Substitutions in a nanobody against a DUF2188 domain

The target is a DUF2188 domain-containing protein from Actinomycetes.

Target sequence: MEGDVETLYENQLWKNRVEGHQRAANTAKSRAEAVKTGRHMAKARRSVHTVRAEDGTVASRDDYRTSRRGVPLPLE

Starting nanobody, numbered sequentially rather than by an antibody scheme: QVQLVESGGGLVQAGGSLRLSCAASGSISSFFAMGWYRQAPGKQRELVAVIFRGGITDYADSVEGRSTISSDNAKNTVYLQLSSLKPEDTAVYYCNAIDSDSDDDDDDEEYWGQGTQVTVSS

Predicted structure:
């Protein structure tokens, strides 16, 4: 889906990619850092975060489309 | 105990530009991410832009191409430049910071500013 975030291993680098365009593709120093960045991108976008293993198979998929990501609504 | 203070909001005519500032009470270079969110009347708070440690940025589709997030570590300030403003950009704009210094998920601390009103008149 457009706006979904994918964390993947490609060309010996861990990357995050936003579905629909490769504008937000980026590289990270480690799998853990890439996964964390991708998760926060998906939370902020309220989209789905998919993490792929090195062999391309889906390792996890988390749905943040209904998450408020810790963004509280103003109470006053 | 980090405090975030937004400034730069106000009334602007459609087609105009604004630069919002978010001053932090401590060093911003230690945050995992800082960003701008906005909430219009009757809507959920939504992403506008985020900058991650290392300089990676992401933008909501609604402001892509007409917004720029940047940081000045020496001034502990994050900026949001908005141009080609439209009435639908009218909202309270909130600065956000994420401090993630130990574990992956459960230890993230989020800080929010009080917000600055942006009103775009036609």

Every structure and binding outcome here is a prediction, and none has been measured.

1. Our first candidate carries p.Glu110Trp, in CDR3, and the predicted effect on binding is favorable. The glutamate forms a salt bridge with the target's Arg69. Tryptophan gives that up and lies against Val71 and Pro72, in a loop near the target's C terminus. The binder's framework joins in: its Arg45 reaches target Leu73, while its Trp112 meets Pro74 and hydrogen-bonds to the backbone of Pro72. My reading is that this greasy loop gains more from being covered by a large ring than the interface gains from an ion pair. This candidate becomes the running best.

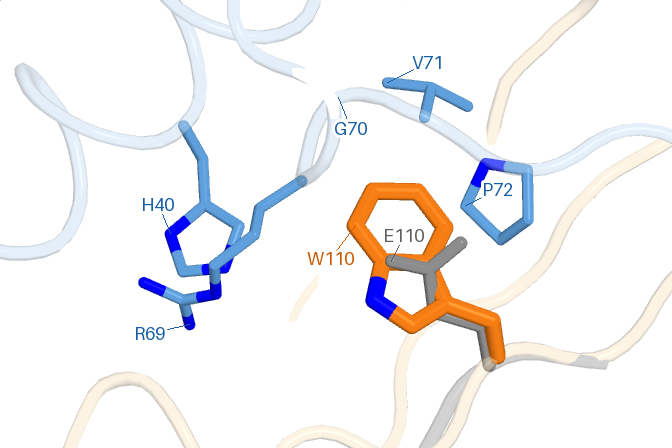
Binder p.Glu110Trp near target Arg69, Val71 and Pro72, with the old side chain gray, the new one orange and target residues blue, as in all close-ups. Here and below, any dashes link polar atoms that lie close in one sampled model; some don't hold up in repeat predictions, and the text doesn't count them.

2. The p.Ile98Gln substitution, also in CDR3, seems to hurt predicted binding badly. Isoleucine only grazes His40, on the target's helix, whereas glutamine rests against it and adds a hydrogen bond. That sounds like progress, but further along the loop, binder Ser100 loses its hydrogen bond to target Lys36, and binder Asp103 and Asp105 lose contacts with target Arg39. Perhaps a polar amide here unsettles the way CDR3 lies along the helix. We keep the isoleucine.

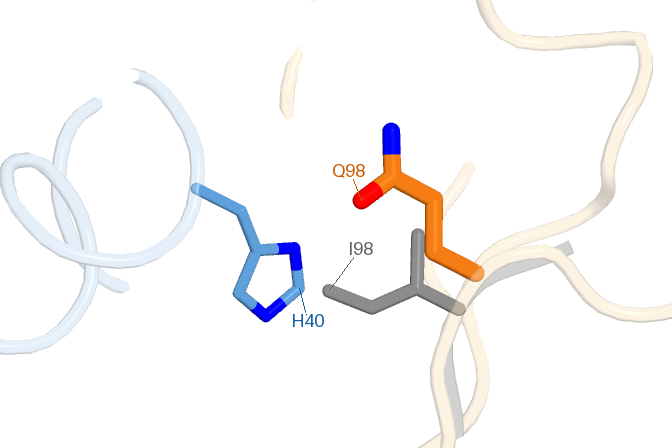
Binder p.Ile98Gln beside target His40.

3. Next come p.Asp58Glu in CDR2 and p.Ser100Thr in CDR3, and I'd call the pair a loser for predicted binding. The longer acid at 58 still touches target Met41 and pairs with target Arg45. Threonine at 100 leans on target Lys36 but no longer hydrogen-bonds to it, and the backbone of binder Ser102 lets go of that lysine too. Binder Asp105 and Asp108 form salt bridges with it instead, apparently without making up the difference. I suspect the lost hydrogen bonds, though we can't separate the substitutions. Neither is kept.

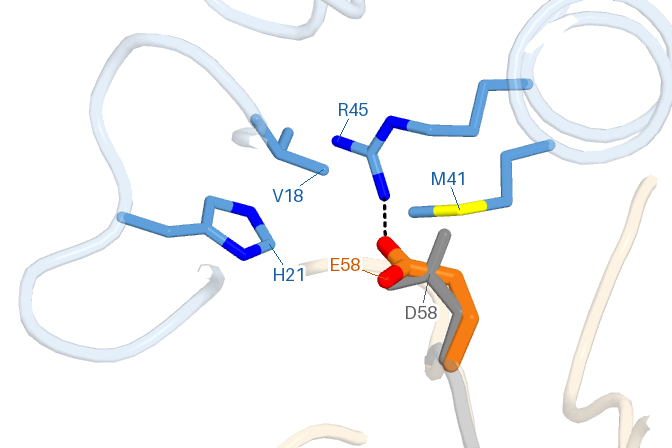
Binder p.Asp58Glu with target Val18, His21, Met41 and Arg45.

4. Next to the running best, the candidate with p.Ile98Val and p.Trp110Glu is predicted to bind worse. Valine makes fuller contact with target His40 than isoleucine does, and the restored glutamate finds target Arg69 again. But the cover over the target's loop thins: the tryptophan is gone, binder Tyr37 and Trp112 leave Val71, and binder Arg45 moves from Leu73 to Gly70. This agrees with our first candidate about position 110, and it leaves valine's own effect unknown. The running best stands.

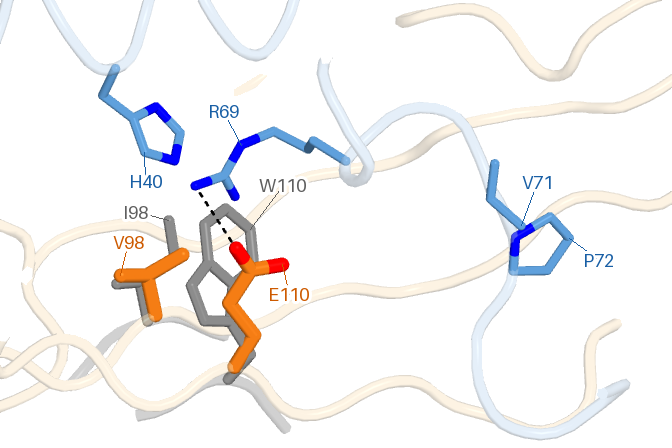
Binder p.Trp110Glu and p.Ile98Val with target His40, Arg69, Val71 and Pro72.

5. For p.Asp105Tyr, in CDR3, the predicted outcome is a loss of affinity. The aspartate lies against target Arg39 and forms a salt bridge with it. Tyrosine abandons that arginine and rests on target Lys43, which also picks up a salt bridge from binder Asp108. Meanwhile, binder Trp112 slips off target Leu73. This side of the helix is rich in positive charge, so I infer that an acid suits it better than a neutral ring. Asp105 stays.

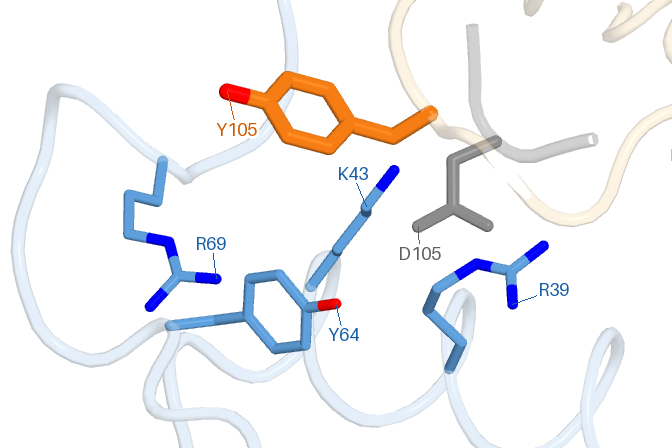
Binder p.Asp105Tyr near target Arg39 and Lys43.

6. Carrying p.Ile98Leu and p.Asp103Arg, both in CDR3, the binder forms a predicted interaction that is stronger than that of the running best. Leucine settles against target His40, which isoleucine only skims. Arginine keeps the backbone hydrogen bond from position 103 to target Arg39, and its long side chain reaches target Ala32. Binder Asp105 takes over from Asp108 in hydrogen-bonding to His40, and binder Gln44 gains a hydrogen bond to target Arg46, although Trp112 loses target Leu73. Notice that Asp103 has no salt bridge to lose, which may be why this acid can go. Either substitution could be responsible, and both enter the new running best.

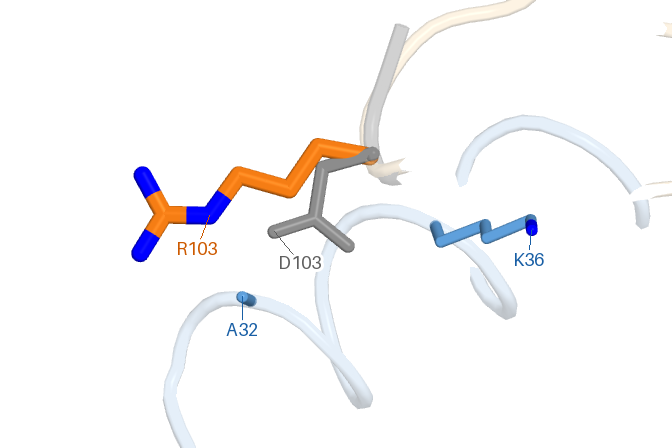
Binder p.Asp103Arg near target Ala32 and Lys36.

7. Now take p.Asp101Ala, in CDR3, whose predicted effect on binding is about neutral. Aspartate and alanine alike sit at the fringe of target Lys36, and the other contacts hold. An acid near a lysine can look important, but this one seems to contribute little. The running best keeps Asp101.

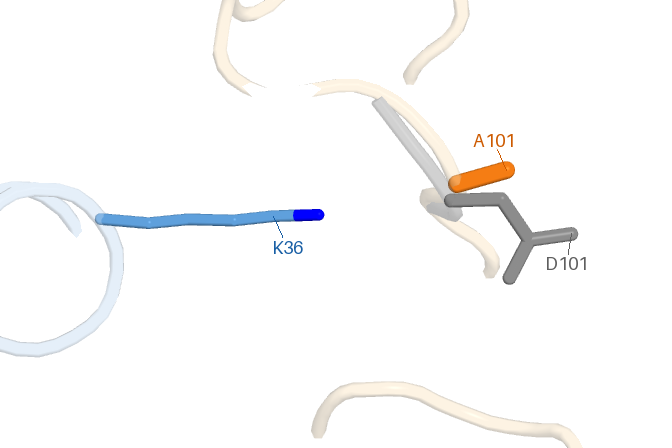
Binder p.Asp101Ala beside target Lys36.

8. Combining p.Phe32Tyr in CDR1 with p.Leu98Ile in CDR3 seems to hurt predicted binding. Phenylalanine nestles among target Lys36, Thr37 and His40. Tyrosine stays in that spot and adds hydrogen bonds to Thr37 and the helix backbone. Isoleucine, however, draws back from His40, binder Arg103 loses both target Ala32 and Arg39, and binder Leu47 leaves target Arg45. The looser CDR3 is a plausible cause, but the tyrosine could share the blame. We carry neither forward.

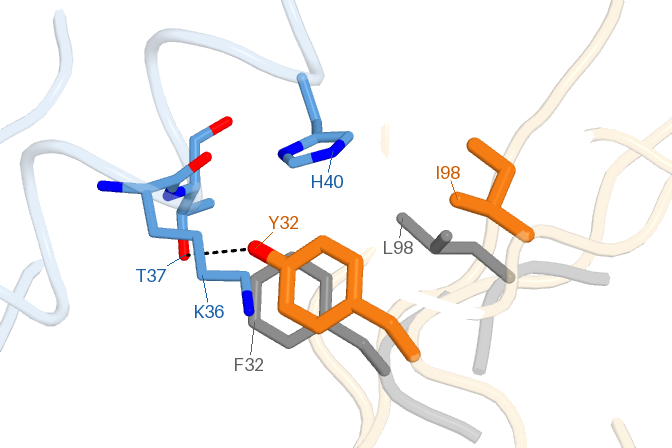
Binder p.Phe32Tyr and p.Leu98Ile with target Lys36, Thr37 and His40.

9. Here we have p.Phe52Leu in CDR2 with p.Asp104Phe in CDR3, and I'd call this a loser in predicted affinity. Phe52 spans target Thr37, His40 and Met41, and the smaller leucine no longer reaches the methionine. Asp104 has only a glancing contact with target Arg39, and its replacement finds no stable partner. The whole binder shifts, gaining contacts at target Ala44 while its Phe32 comes off target Lys36 and Thr37. The ring at 52 may help seat the binder on the helix, though this pair can't establish that. Both substitutions are dropped.

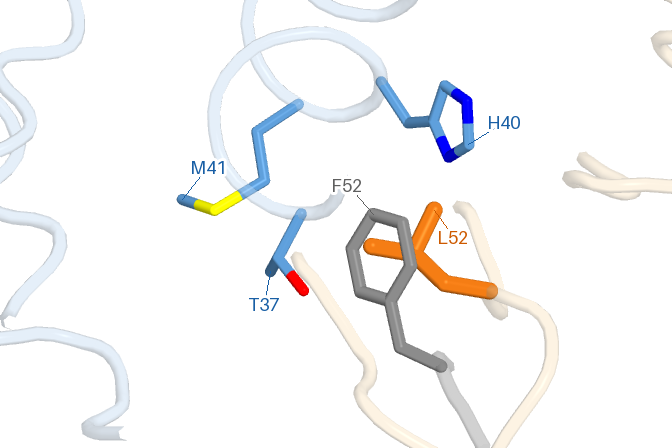
Binder p.Phe52Leu with target Thr37, His40 and Met41.

10. Compared with the running best, the candidate with p.Ile56Gln in CDR2 and p.Trp110Met in CDR3 binds far worse in the prediction. Glutamine keeps the contact with Asn26, on a target strand, and adds a hydrogen bond to the backbone of Thr27. Methionine only brushes target His40 and Pro72, losing the tryptophan's hold on Val71 and Pro72. Binder Phe32 also leaves His40, and binder Leu47 and Asp61 lose contacts with target Arg45. Position 110 probably needs a broad ring as well as hydrophobicity, although the glutamine may contribute to the loss. Neither is kept.

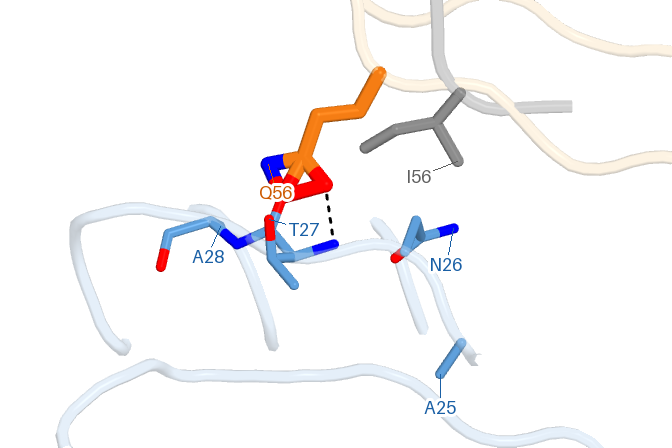
Binder p.Ile56Gln beside target Ala25, Asn26, Thr27 and Ala28.

11. For p.Asp58Gln in CDR2 together with p.Ser102Phe in CDR3, the predicted outcome is a large loss of affinity. Glutamine still touches target Met41, but without a charge it cannot form the salt bridge to target Arg45. Phenylalanine at 102 loses the backbone hydrogen bond to target Lys36, and so does nearby Ser100, perhaps because the bulky ring displaces the loop. Binder Asp108 pairs with the lysine, again without a rescue. With both places disturbed, I can't divide the cost. The running best is unchanged.

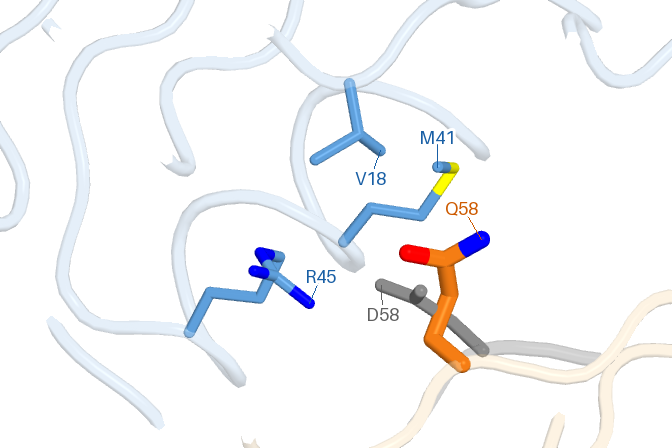
Binder p.Asp58Gln with target Val18, Met41 and Arg45.

12. With p.Tyr59Phe, in CDR2, the binder's predicted interaction roughly matches that of the running best. This position hydrogen-bonds to target Arg45 through its backbone, which phenylalanine does just as well. The hydroxyl appears dispensable, but removing it offers no clear gain, so Tyr59 stays.

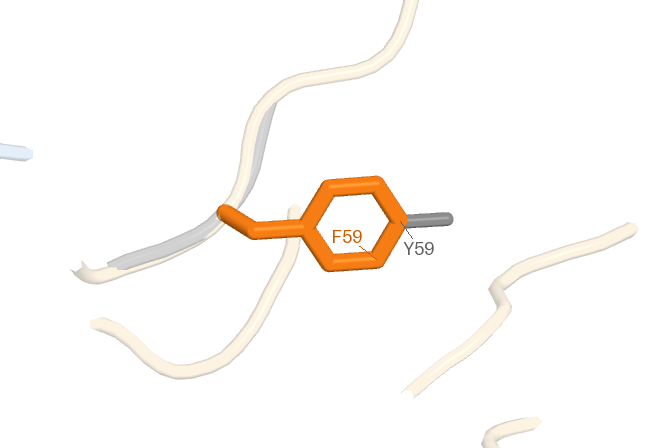
Binder p.Tyr59Phe, with no target residue near enough to be drawn.

13. The next candidate pairs p.Phe32Tyr in CDR1 with p.Phe52Glu in CDR2, and the predicted effect is strongly unfavorable. In the running best, these phenylalanines together cover the target helix from Lys36 to Met41. The variant can't be placed reliably on the target, so I have no new contacts to describe. Tyrosine at 32 has allowed a defined complex before, which makes me suspect the glutamate: it puts a charge where a ring covers Thr37, His40 and Met41. We keep both phenylalanines.

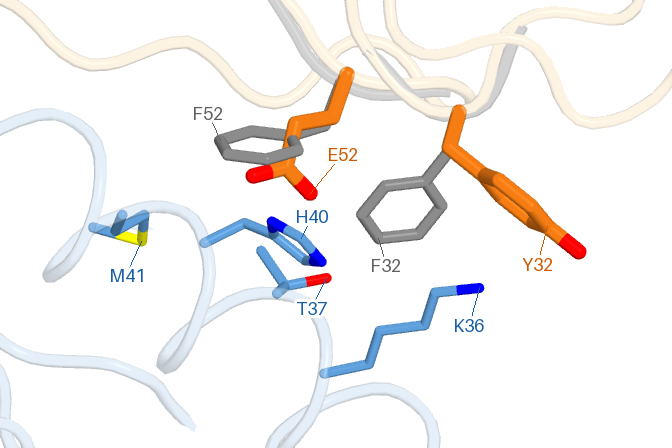
Binder p.Phe32Tyr and p.Phe52Glu, laid onto the running best's pose, with target Lys36, Thr37, His40 and Met41.

14. Putting p.Phe32Tyr in CDR1 with p.Ile56His in CDR2 seems to do little to predicted binding. Tyrosine again lies against target Lys36 and His40 and hydrogen-bonds to Thr37. Histidine meets target Asn26 as isoleucine does, while binder Asp58 loses touch with target Met41. Unless the effects cancel, both substitutions are tolerated, which points toward positions 98 and 52 in the earlier losses involving Tyr32. The running best stays.

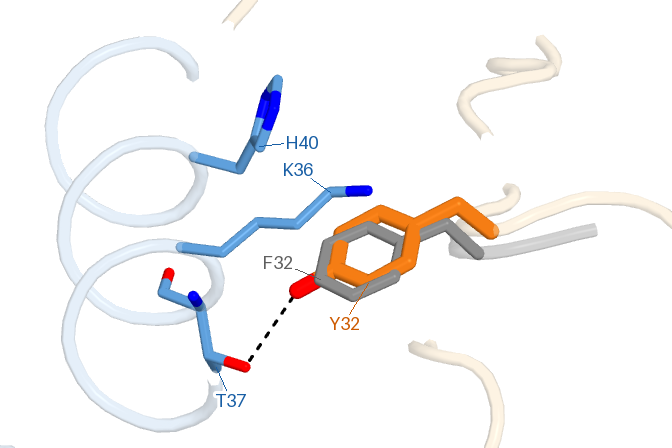
Binder p.Phe32Tyr with target Lys36, Thr37 and His40.

15. Now consider p.Ser102Tyr and p.Asp105Met, both in CDR3, which I'd call a losing pair for predicted binding. Asp105 in the running best forms salt bridges with target Arg39 and Lys43 and a hydrogen bond with His40. Methionine offers only nonpolar contact with target Lys36 and Arg39. With tyrosine at 102, the backbone hydrogen bonds from positions 100 and 102 to Lys36 disappear, as they do with phenylalanine. Each substitution echoes an earlier loss, so both may matter. Neither is kept.

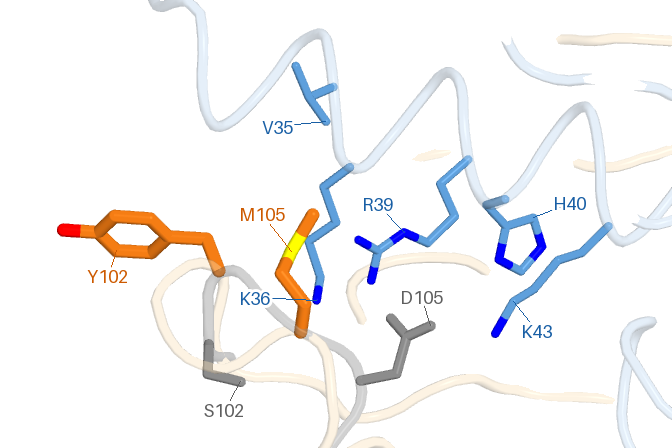
Binder p.Asp105Met and p.Ser102Tyr with target Lys36, Arg39, His40 and Lys43.

16. Set beside the running best, the candidate with p.Asp101Thr and p.Ser102Gly, both in CDR3, is predicted to bind about equally well. Threonine stays at the margin of target Lys36, like the aspartate. Glycine preserves the backbone hydrogen bond to that lysine. So position 102 seems to need a well-placed backbone, which small residues allow and large rings may prevent. We leave the running best as it is.

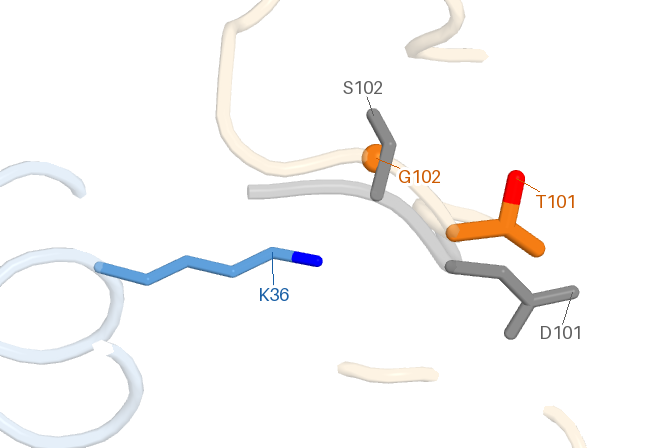
Binder p.Ser102Gly and p.Asp101Thr beside target Lys36.

The best design overall is therefore candidate 6, carrying p.Ile98Leu, p.Asp103Arg and p.Glu110Trp. It is predicted to bind far better than the starting nanobody, and its modelled interface is confident.

Final sequence: QVQLVESGGGLVQAGGSLRLSCAASGSISSFFAMGWYRQAPGKQRELVAVIFRGGITDYADSVEGRSTISSDNAKNTVYLQLSSLKPEDTAVYYCNALDSDSRDDDDDEWYWGQGTQVTVSS

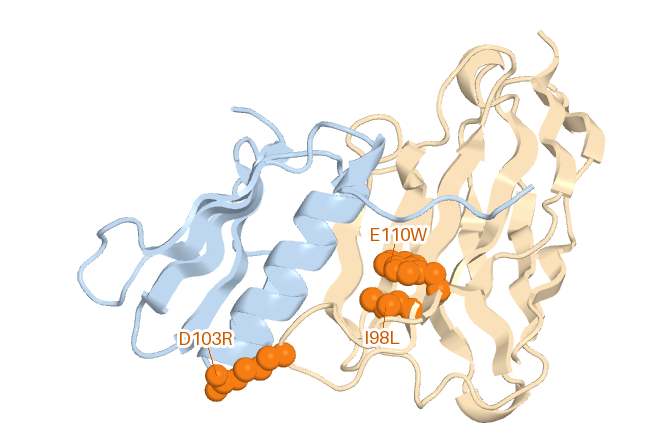
The whole final complex, with the target pale blue, the binder pale orange and the side chains that differ from the start as orange spheres.

So what does this target want? On its helix, the predictions favor aromatic rings at binder positions 32 and 52, around target Thr37 and His40, with leucine at 98 against His40. They favor aspartate at 105 facing target Arg39 and Lys43, aspartate at 58 facing target Arg45, and serine at 100 with a small residue at 102 to hydrogen-bond to target Lys36. Arginine at 103 accompanies a gain, though it is never tested alone. On the target's loop, from Val71 to Pro74, they favor tryptophan at 110, supported by the binder's Tyr37, Arg45 and Trp112. Position 101 and the hydroxyl at 59 appear to matter little.

The predictions argue against glutamine at 98, losing the acid at 105 and giving up the ring at 110. On the less certain evidence of paired substitutions, they also disfavor a smaller or charged residue at 52, a neutral one at 58 and bulk at 102. Throughout, they favor keeping the helix and the loop closely covered over adding a hydrogen bond or salt bridge at the expense of that fit.